# Reading an antibody interface on a colicin D immunity domain

The surface this antibody Fv covers is largely helical and rich in acid. Aspartates and glutamates run across it, interspersed with aromatic and aliphatic side chains, and short loops offer exposed backbone. It belongs to a colicin D immunity protein domain-containing protein from Nitrospira sp.

Target sequence: MNYRTQLMKRIEALLSGQCSVEEFRENYYYYFLEEVPDDALDDDELYFFGDIQEMLDQTADDLDEEHRKHGWMSNEEYIAWVRKDLEAFLMGKYDPSGKEK

Starting design: VH: QVQLKESGPGLVAPSQSLSITCTVSGLPLTFLQVNWVRQPPGKGLEWLGMINGEDFKLYNSTLKSRLSISKDNSKSQIFLKMNSLQTIDDARYYCVRLVRLRGGDVYWGQGTLVTVSA VL: QAVVTQESALTTSPGETVTLTCRSSTGARYNRRGMNWVQEKPDHLFTGLIGARSNRIPGVPARFSGSLIGDKAALTITGAQTEDEAIYFCALPRRLRPVFGGGTKLTVL

Every structure and every shift in binding here comes from computation, with no measurement to confirm it. Each variant is compared with the reference, the best design so far. Numbering is sequential along each chain. Antibody residues carry a VH or VL label, and unlabelled residues belong to the target.

## VH phenylalanine 31 to lysine, VL arginine 94 to asparagine

Honestly, this variant looks like a step backward in predicted binding. In CDR-H1, VH Phe31 rests against Glu66, His67 and Trp72. Lysine keeps the latter two, reaches Ala60 and forms a salt bridge with Asp62, while the CDR-L3 swap gives up a faint contact with Asp38. The new bridge may not repay the lost ring, though either swap could be responsible.

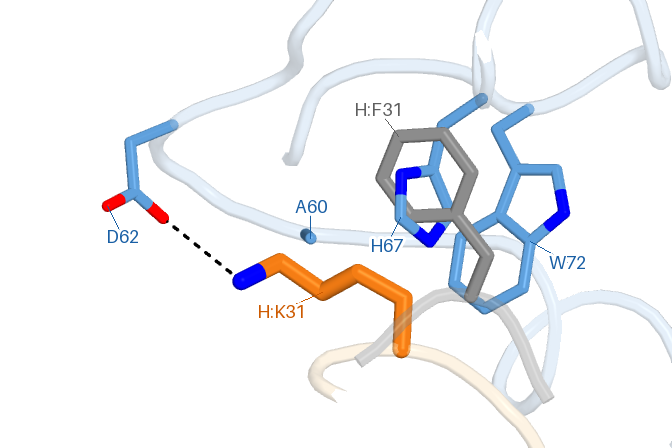
VH phenylalanine 31 to lysine beside Ala60, Asp62, His67 and Trp72, with the old side chain gray, the new one orange and the target blue. Here and below, any dashes link polar atoms that lie close in one sampled model; the text counts only contacts that most of the models share.

## VH asparagine 52 to tyrosine

Think of VH Tyr52 as a large downgrade to predicted binding. The original asparagine in CDR-H2 hydrogen-bonds to Tyr29 and Asp57. With tyrosine, the complex cannot be modelled reliably, so its contacts are unknown. A bulky ring probably does not fit where the compact amide sits.

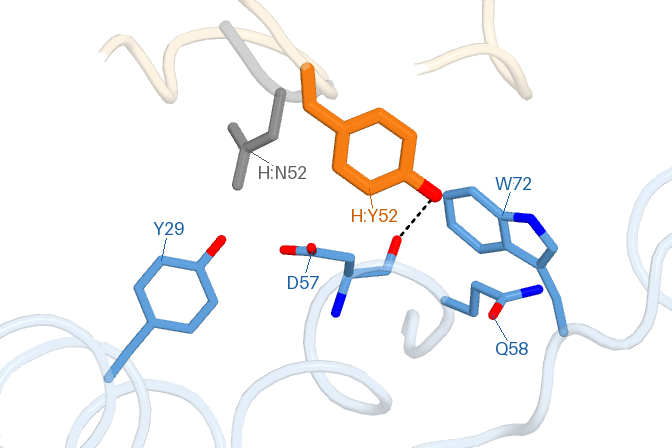
VH asparagine 52 to tyrosine, with Tyr29, Asp57, Gln58 and Trp72.

## VL arginine 53 to asparagine, VL arginine 95 to isoleucine

Here VL Asn53 and VL Ile95 are examined together, and predicted binding is diminished. VL Arg95, in CDR-L3, hydrogen-bonds to the backbone of Phe32 and Val36 and pairs with Asp38. Isoleucine offers only nonpolar contact, with Phe32, Tyr47 and Gly50. The CDR-L2 swap loses Gly98, the pose shifts, and VL Arg97 parts from Glu34. The missing polar network is the likelier cause.

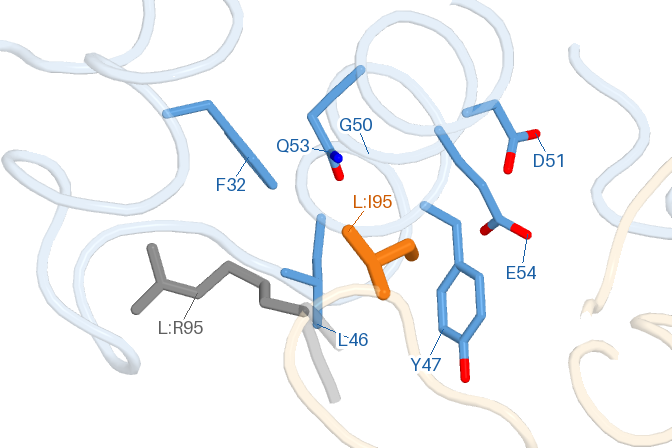
VL arginine 95 to isoleucine, with Phe32, Leu46, Tyr47 and Gly50 among its neighbours.

## VH phenylalanine 31 to leucine, VL arginine 95 to lysine

The VH Leu31, VL Lys95 variant looks like a wash in the prediction. Leucine covers Glu66, His67 and Trp72 just as the ring does, and lysine preserves both the backbone hydrogen bonds and the Asp38 bridge. Each position seems to accept a substitute with similar chemistry. The starting design remains the reference.

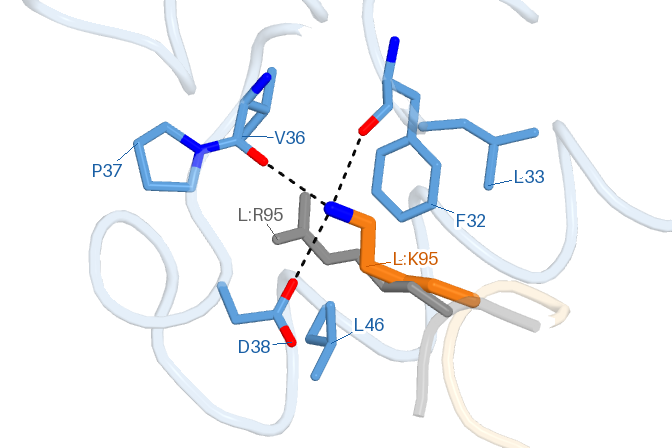
VL arginine 95 to lysine, near Phe32, Val36, Asp38 and Leu46.

## VL arginine 29 to isoleucine, VL arginine 94 to aspartate

Think of VL Ile29 with VL Asp94 as a predicted downgrade. VL Arg29, in CDR-L1, lies against Asp43 and bonds to it through its own backbone, whereas isoleucine makes no lasting contact. The new aspartate puts a negative charge beside Asp38, and the pose moves. Repulsion and the lost CDR-L1 contact could both contribute.

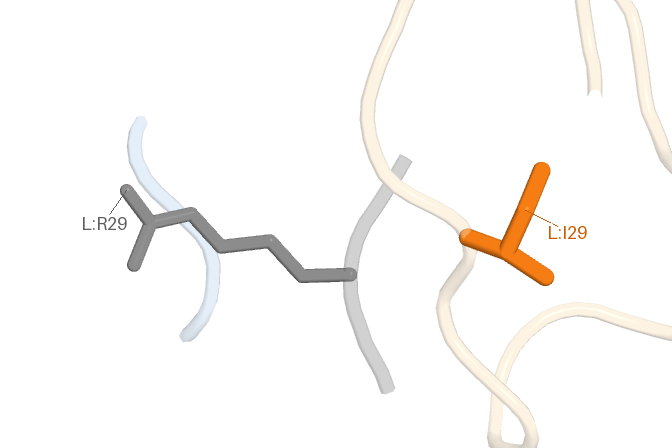
VL arginine 29 to isoleucine, with no target residue close enough to draw.

## VH glycine 53 to proline, VL asparagine 31 to isoleucine

Here the swaps are VH Pro53 and VL Ile31, and predicted binding is enhanced. The CDR-H2 glycine has no steady partner, but proline settles against Asp57 and Trp72, while VH Phe31 lets go of that tryptophan. VL position 31 only brushes Tyr47 before and after. Added surface and a stiffer loop make proline the plausible contributor, though it is not tested alone. Both swaps enter the reference.

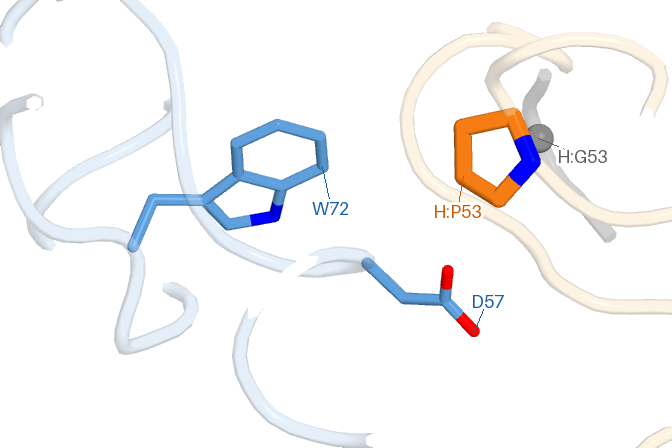
VH glycine 53 to proline, next to Asp57 and Trp72.

## VH lysine 57 to threonine, VL leucine 96 to serine

Honestly, the VH Thr57, VL Ser96 variant looks like a predicted improvement. Both sites lose contact: threonine drops the lysine's light touch on Tyr30, and serine only grazes Leu33 and Gln53, where leucine presses on them and on Glu54. Elsewhere, VL Arg33 gains a salt bridge to Glu54, and VH Arg102 reaches Met73 and the Gly71 backbone. Smaller side chains may let the neighbours settle better. Both swaps carry forward.

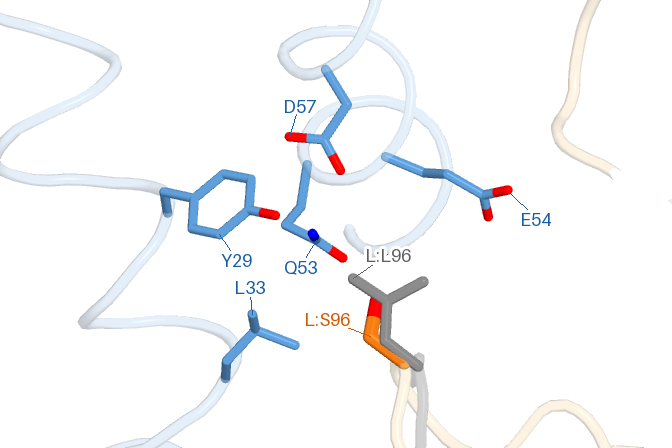
VL leucine 96 to serine, with Tyr29, Leu33, Gln53, Glu54 and Asp57.

## VL alanine 28 to histidine, VL arginine 53 to asparagine

Think of VL His28 with VL Asn53 as neutral for predicted binding. Histidine loses the alanine's slight contact with Tyr47. VL Arg53 now bridges to Asp51 and lies along the loop from Pro96 to Gly98, and asparagine surrenders all of that. These contacts seem dispensable, which adds to the suspicion that VL Ile95 causes the earlier setback.

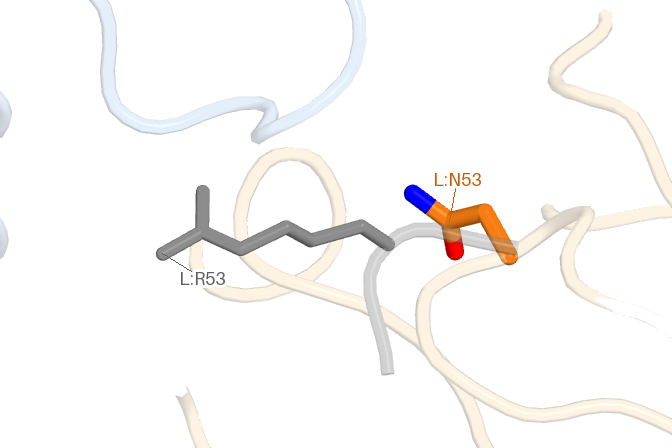
VL arginine 53 to asparagine, with no target residue within drawing range.

## VH glycine 103 to threonine, VL arginine 29 to alanine

Here VH Thr103 is combined with VL Ala29, and predicted binding drops. In the current reference, VL Arg29 bridges to Asp43, leans on Leu46 and bonds to the backbone of Asp38 and Leu41. Alanine merely skims Asp43. In CDR-H3, threonine trades faint contacts at His70 and Gly71 for one at Gln58, and neighbouring VH Arg102 loses its hydrogen bonds to Gln58 and Gly71. Either loop could account for the decline.

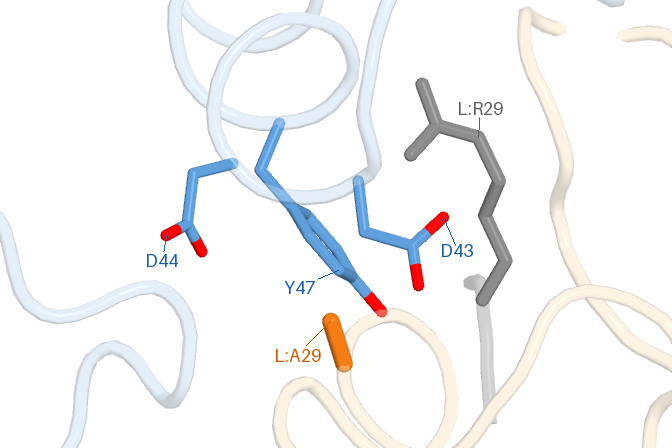
VL arginine 29 to alanine, near Asp43, Asp44 and Tyr47.

## VL arginine 29 to serine

On its own, VL Ser29 looks like a wash for predicted binding. The arginine's salt bridge and its bonds to the target backbone disappear, but serine hydrogen-bonds to Asp43. Positive charge is apparently optional here. Staying bonded to Asp43, which neither isoleucine nor alanine manages, may matter more.

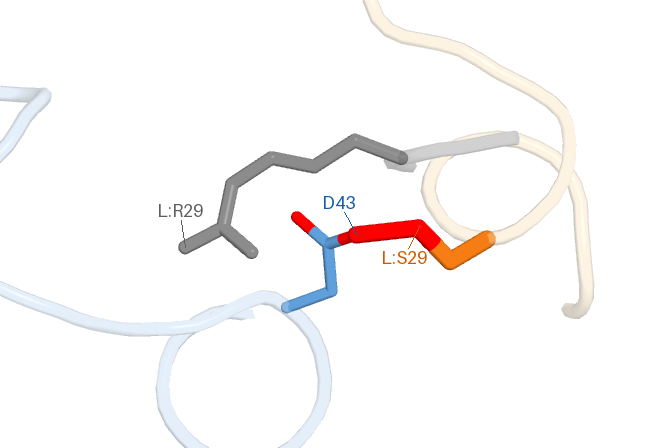
VL arginine 29 to serine, beside Asp43.

## VH phenylalanine 31 to threonine, VL arginine 95 to leucine

Think of VH Thr31 with VL Leu95 as a major downgrade in the prediction. Threonine keeps His67 and touches Trp72 but leaves Glu66 and His70. Leucine meets Phe32 and Gly50, yet its side chain cannot bond to the target backbone or pair with Asp38. The result echoes VL Ile95 and suggests a need for a positively charged hydrogen-bond donor, although the VH swap may share the blame.

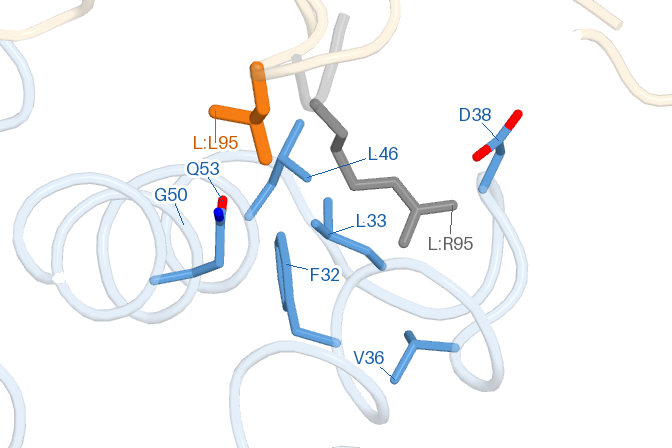
VL arginine 95 to leucine, with Phe32, Val36, Asp38 and Gly50 among its neighbours.

## VH glutamate 54 to phenylalanine

Here VH Phe54 is examined alone, and it enhances predicted binding. The CDR-H2 glutamate touches Arg25 but sits close to the like charge of Glu22. Phenylalanine keeps Arg25 and extends to Asp57 and Trp72. Nearby, VH Phe56 shifts from Leu33 toward Arg25 and Glu26, and VH Met50 meets Tyr29. Relief of repulsion and added aromatic packing probably both help. This variant becomes the reference.

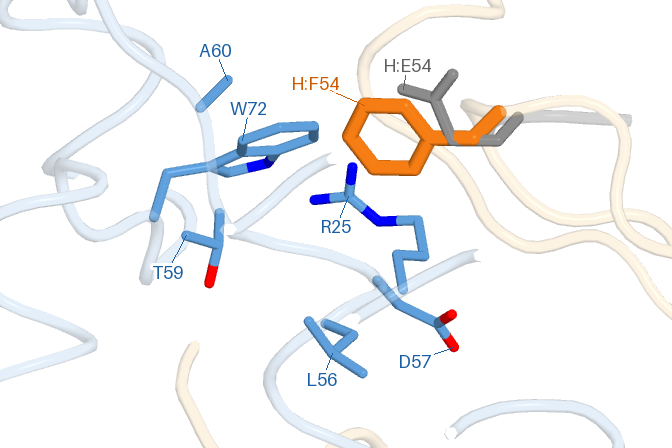
VH glutamate 54 to phenylalanine, with Arg25, Asp57 and Trp72 among the surrounding residues.

## VH glutamine 33 to asparagine, VH arginine 102 to asparagine

Honestly, the VH Asn33, VH Asn102 variant looks like a wash in the model. In CDR-H1, the shorter amide turns a glancing contact with Asp57 into a hydrogen bond. In CDR-H3, asparagine keeps Met55 and the bond to the Gly71 backbone but loses Met73 and Gln58. The changes may cancel, or both may be minor.

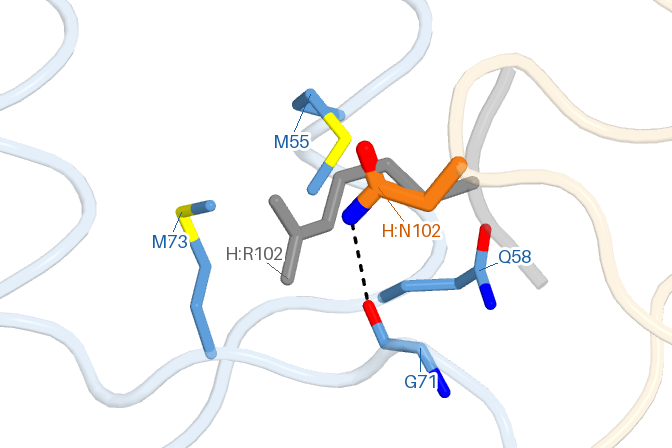
VH arginine 102 to asparagine, with Met55, Gln58, Gly71 and Met73.

## VH arginine 100 to glutamine, VL arginine 33 to proline

Think of VH Gln100 with VL Pro33 as a neutral edit for predicted binding. The VH arginine's bridge to Asp57 goes, as do the VL arginine's bridges to Asp51 and Glu54. Glutamine rests on Gln58, and proline on Tyr47 and Pro96. Some compensation may come from VH Gln33 bonding to Asp57 and VL Arg53 pairing with Asp51. Even on this acidic surface, not every salt bridge seems essential.

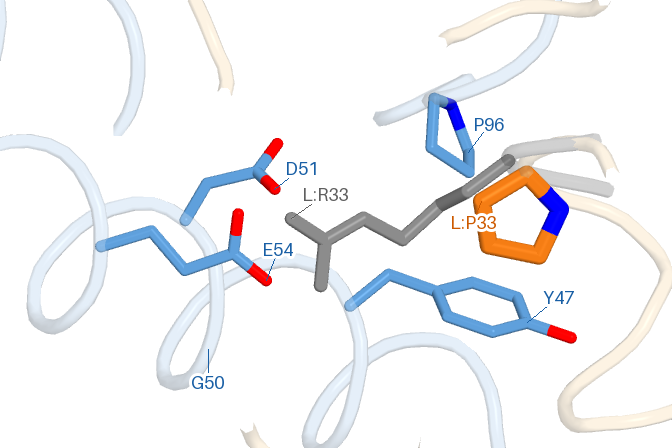
VL arginine 33 to proline, near Tyr47, Asp51, Glu54 and Pro96.

## VH leucine 58 to isoleucine, VL arginine 29 to tryptophan

Here VH Ile58 and VL Trp29 are examined, and predicted binding is essentially unaffected. Isoleucine holds Leu33 and Glu34 and adds Tyr30. Tryptophan forfeits the salt bridge but lies across Asp43, Leu46 and Tyr47, bonding to Asp43 and Tyr47 through its backbone. As with serine, a hydrogen bond to Asp43 survives without the charge.

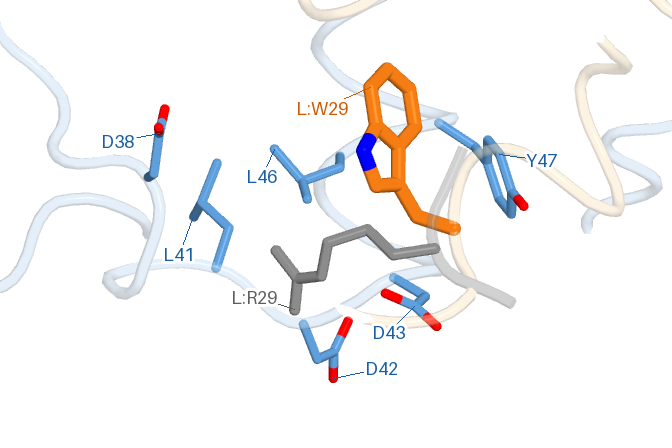
VL arginine 29 to tryptophan, near Asp43, Leu46 and Tyr47.

## VH glutamine 33 to lysine, VL tyrosine 30 to phenylalanine

The VH Lys33, VL Phe30 variant looks like a draw in predicted binding. Lysine gains a salt bridge to Asp57. The CDR-L1 tyrosine bonds to Asp38 and Tyr47 and touches Leu46, while phenylalanine, lacking the hydroxyl, retains only a trace of contact with Tyr47. A gain on one chain may offset a loss on the other.

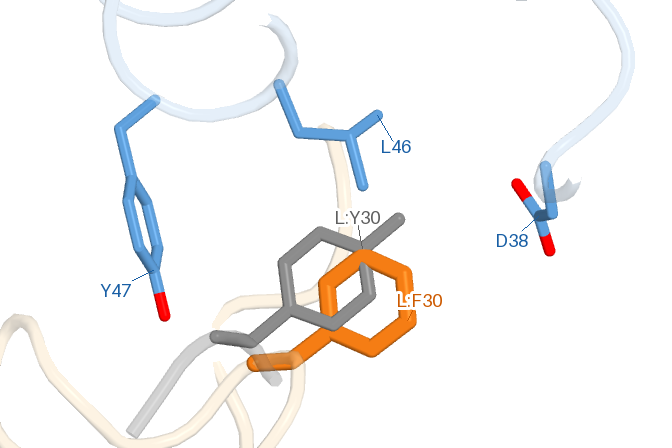
VL tyrosine 30 to phenylalanine, with Asp38, Leu46 and Tyr47.

## VH aspartate 55 to isoleucine, VH leucine 101 to isoleucine

Think of VH Ile55 with VH Ile101 as neutral in the prediction. VH position 55 hardly reaches Tyr30 with either side chain. In CDR-H3, isoleucine reproduces the leucine's contacts with Asp51, Glu54 and Met55, keeps its backbone bond to Glu54 and adds Trp81. Either branched shape seems to suit this site.

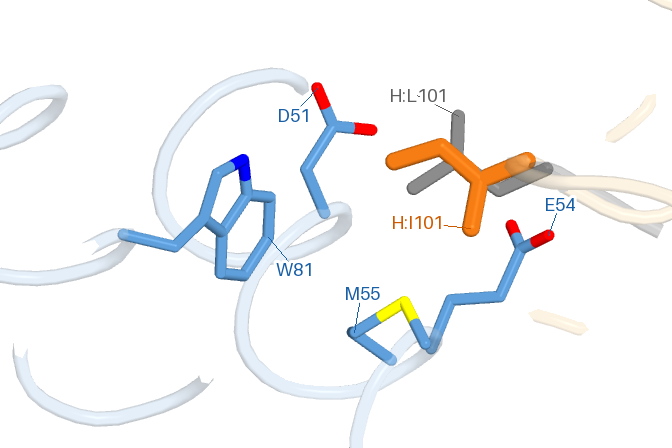
VH leucine 101 to isoleucine, with Asp51, Glu54, Met55 and Trp81.

## VL alanine 28 to glycine

Here VL Gly28 is examined, and predicted binding stays about level. The alanine's backbone bond to Tyr47 fades to passing contact with Tyr47 and Asp43. Since histidine is also tolerated, this CDR-L1 position probably contributes little. The reference is unchanged.

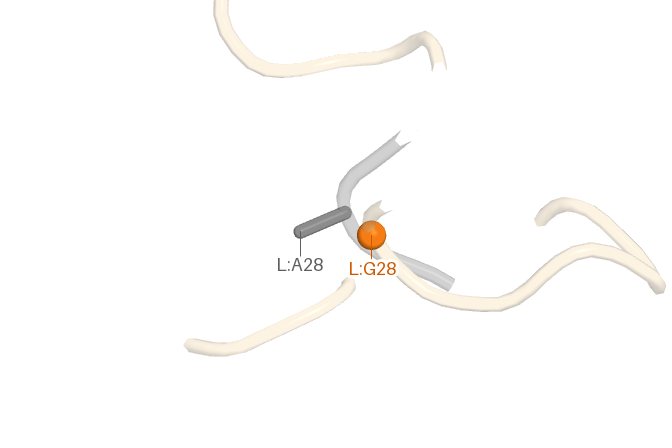
VL alanine 28 to glycine, with no target residue near enough to show.

## What this target wants from a binder

The best design is the VH Phe54 variant, which also carries VH Pro53, VH Thr57, VL Ile31 and VL Ser96. Its interface is modelled with confidence, and its predicted binding is far better than that of the start.

Final design: VH: QVQLKESGPGLVAPSQSLSITCTVSGLPLTFLQVNWVRQPPGKGLEWLGMINPFDFTLYNSTLKSRLSISKDNSKSQIFLKMNSLQTIDDARYYCVRLVRLRGGDVYWGQGTLVTVSA VL: QAVVTQESALTTSPGETVTLTCRSSTGARYIRRGMNWVQEKPDHLFTGLIGARSNRIPGVPARFSGSLIGDKAALTITGAQTEDEAIYFCALPRRSRPVFGGGTKLTVL

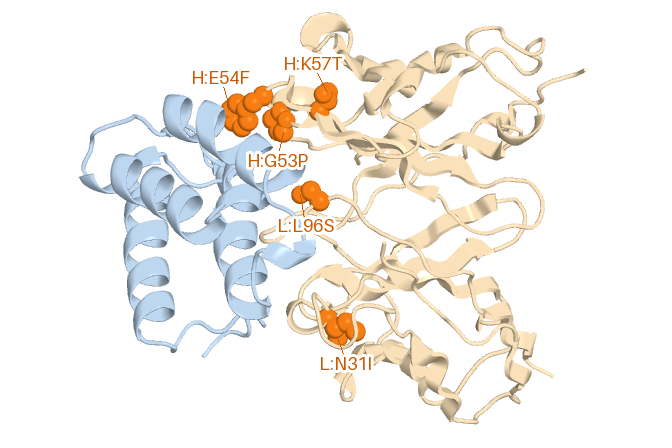
The whole final complex, with the target pale blue, the binder pale orange and the side chains that differ from the start as orange spheres.

In CDR-H2, the predictions favor a compact polar residue, VH Asn52, bonded to Tyr29 and Asp57, followed by nonpolar rings. VH Pro53 and VH Phe54 meet Trp72, and VH Phe56 covers Tyr29 and Tyr30. Only the gain from VH Phe54 is isolated. Nearby, sizeable hydrophobic residues suit VH position 31 against Glu66 and His67, and VH position 101 against Met55.

On the light chain, they favor arginine or lysine at VL position 95, reaching Asp38 and the backbone of Phe32 and Val36. VL position 29 can vary widely in size, apparently provided it stays bonded to Asp43, and a small serine sits well at VL position 96. VL Arg97 pairs with Glu34 but is untested, while the arginines at VH positions 100 and 102 and VL positions 33 and 53 appear replaceable.

The predictions argue against a bulky ring at VH position 52, an aliphatic residue at VL position 95, and acidic side chains near Glu22 or Asp38. Across this acidic surface, they favor positive charge at selected sites and close nonpolar packing around the aromatic residues.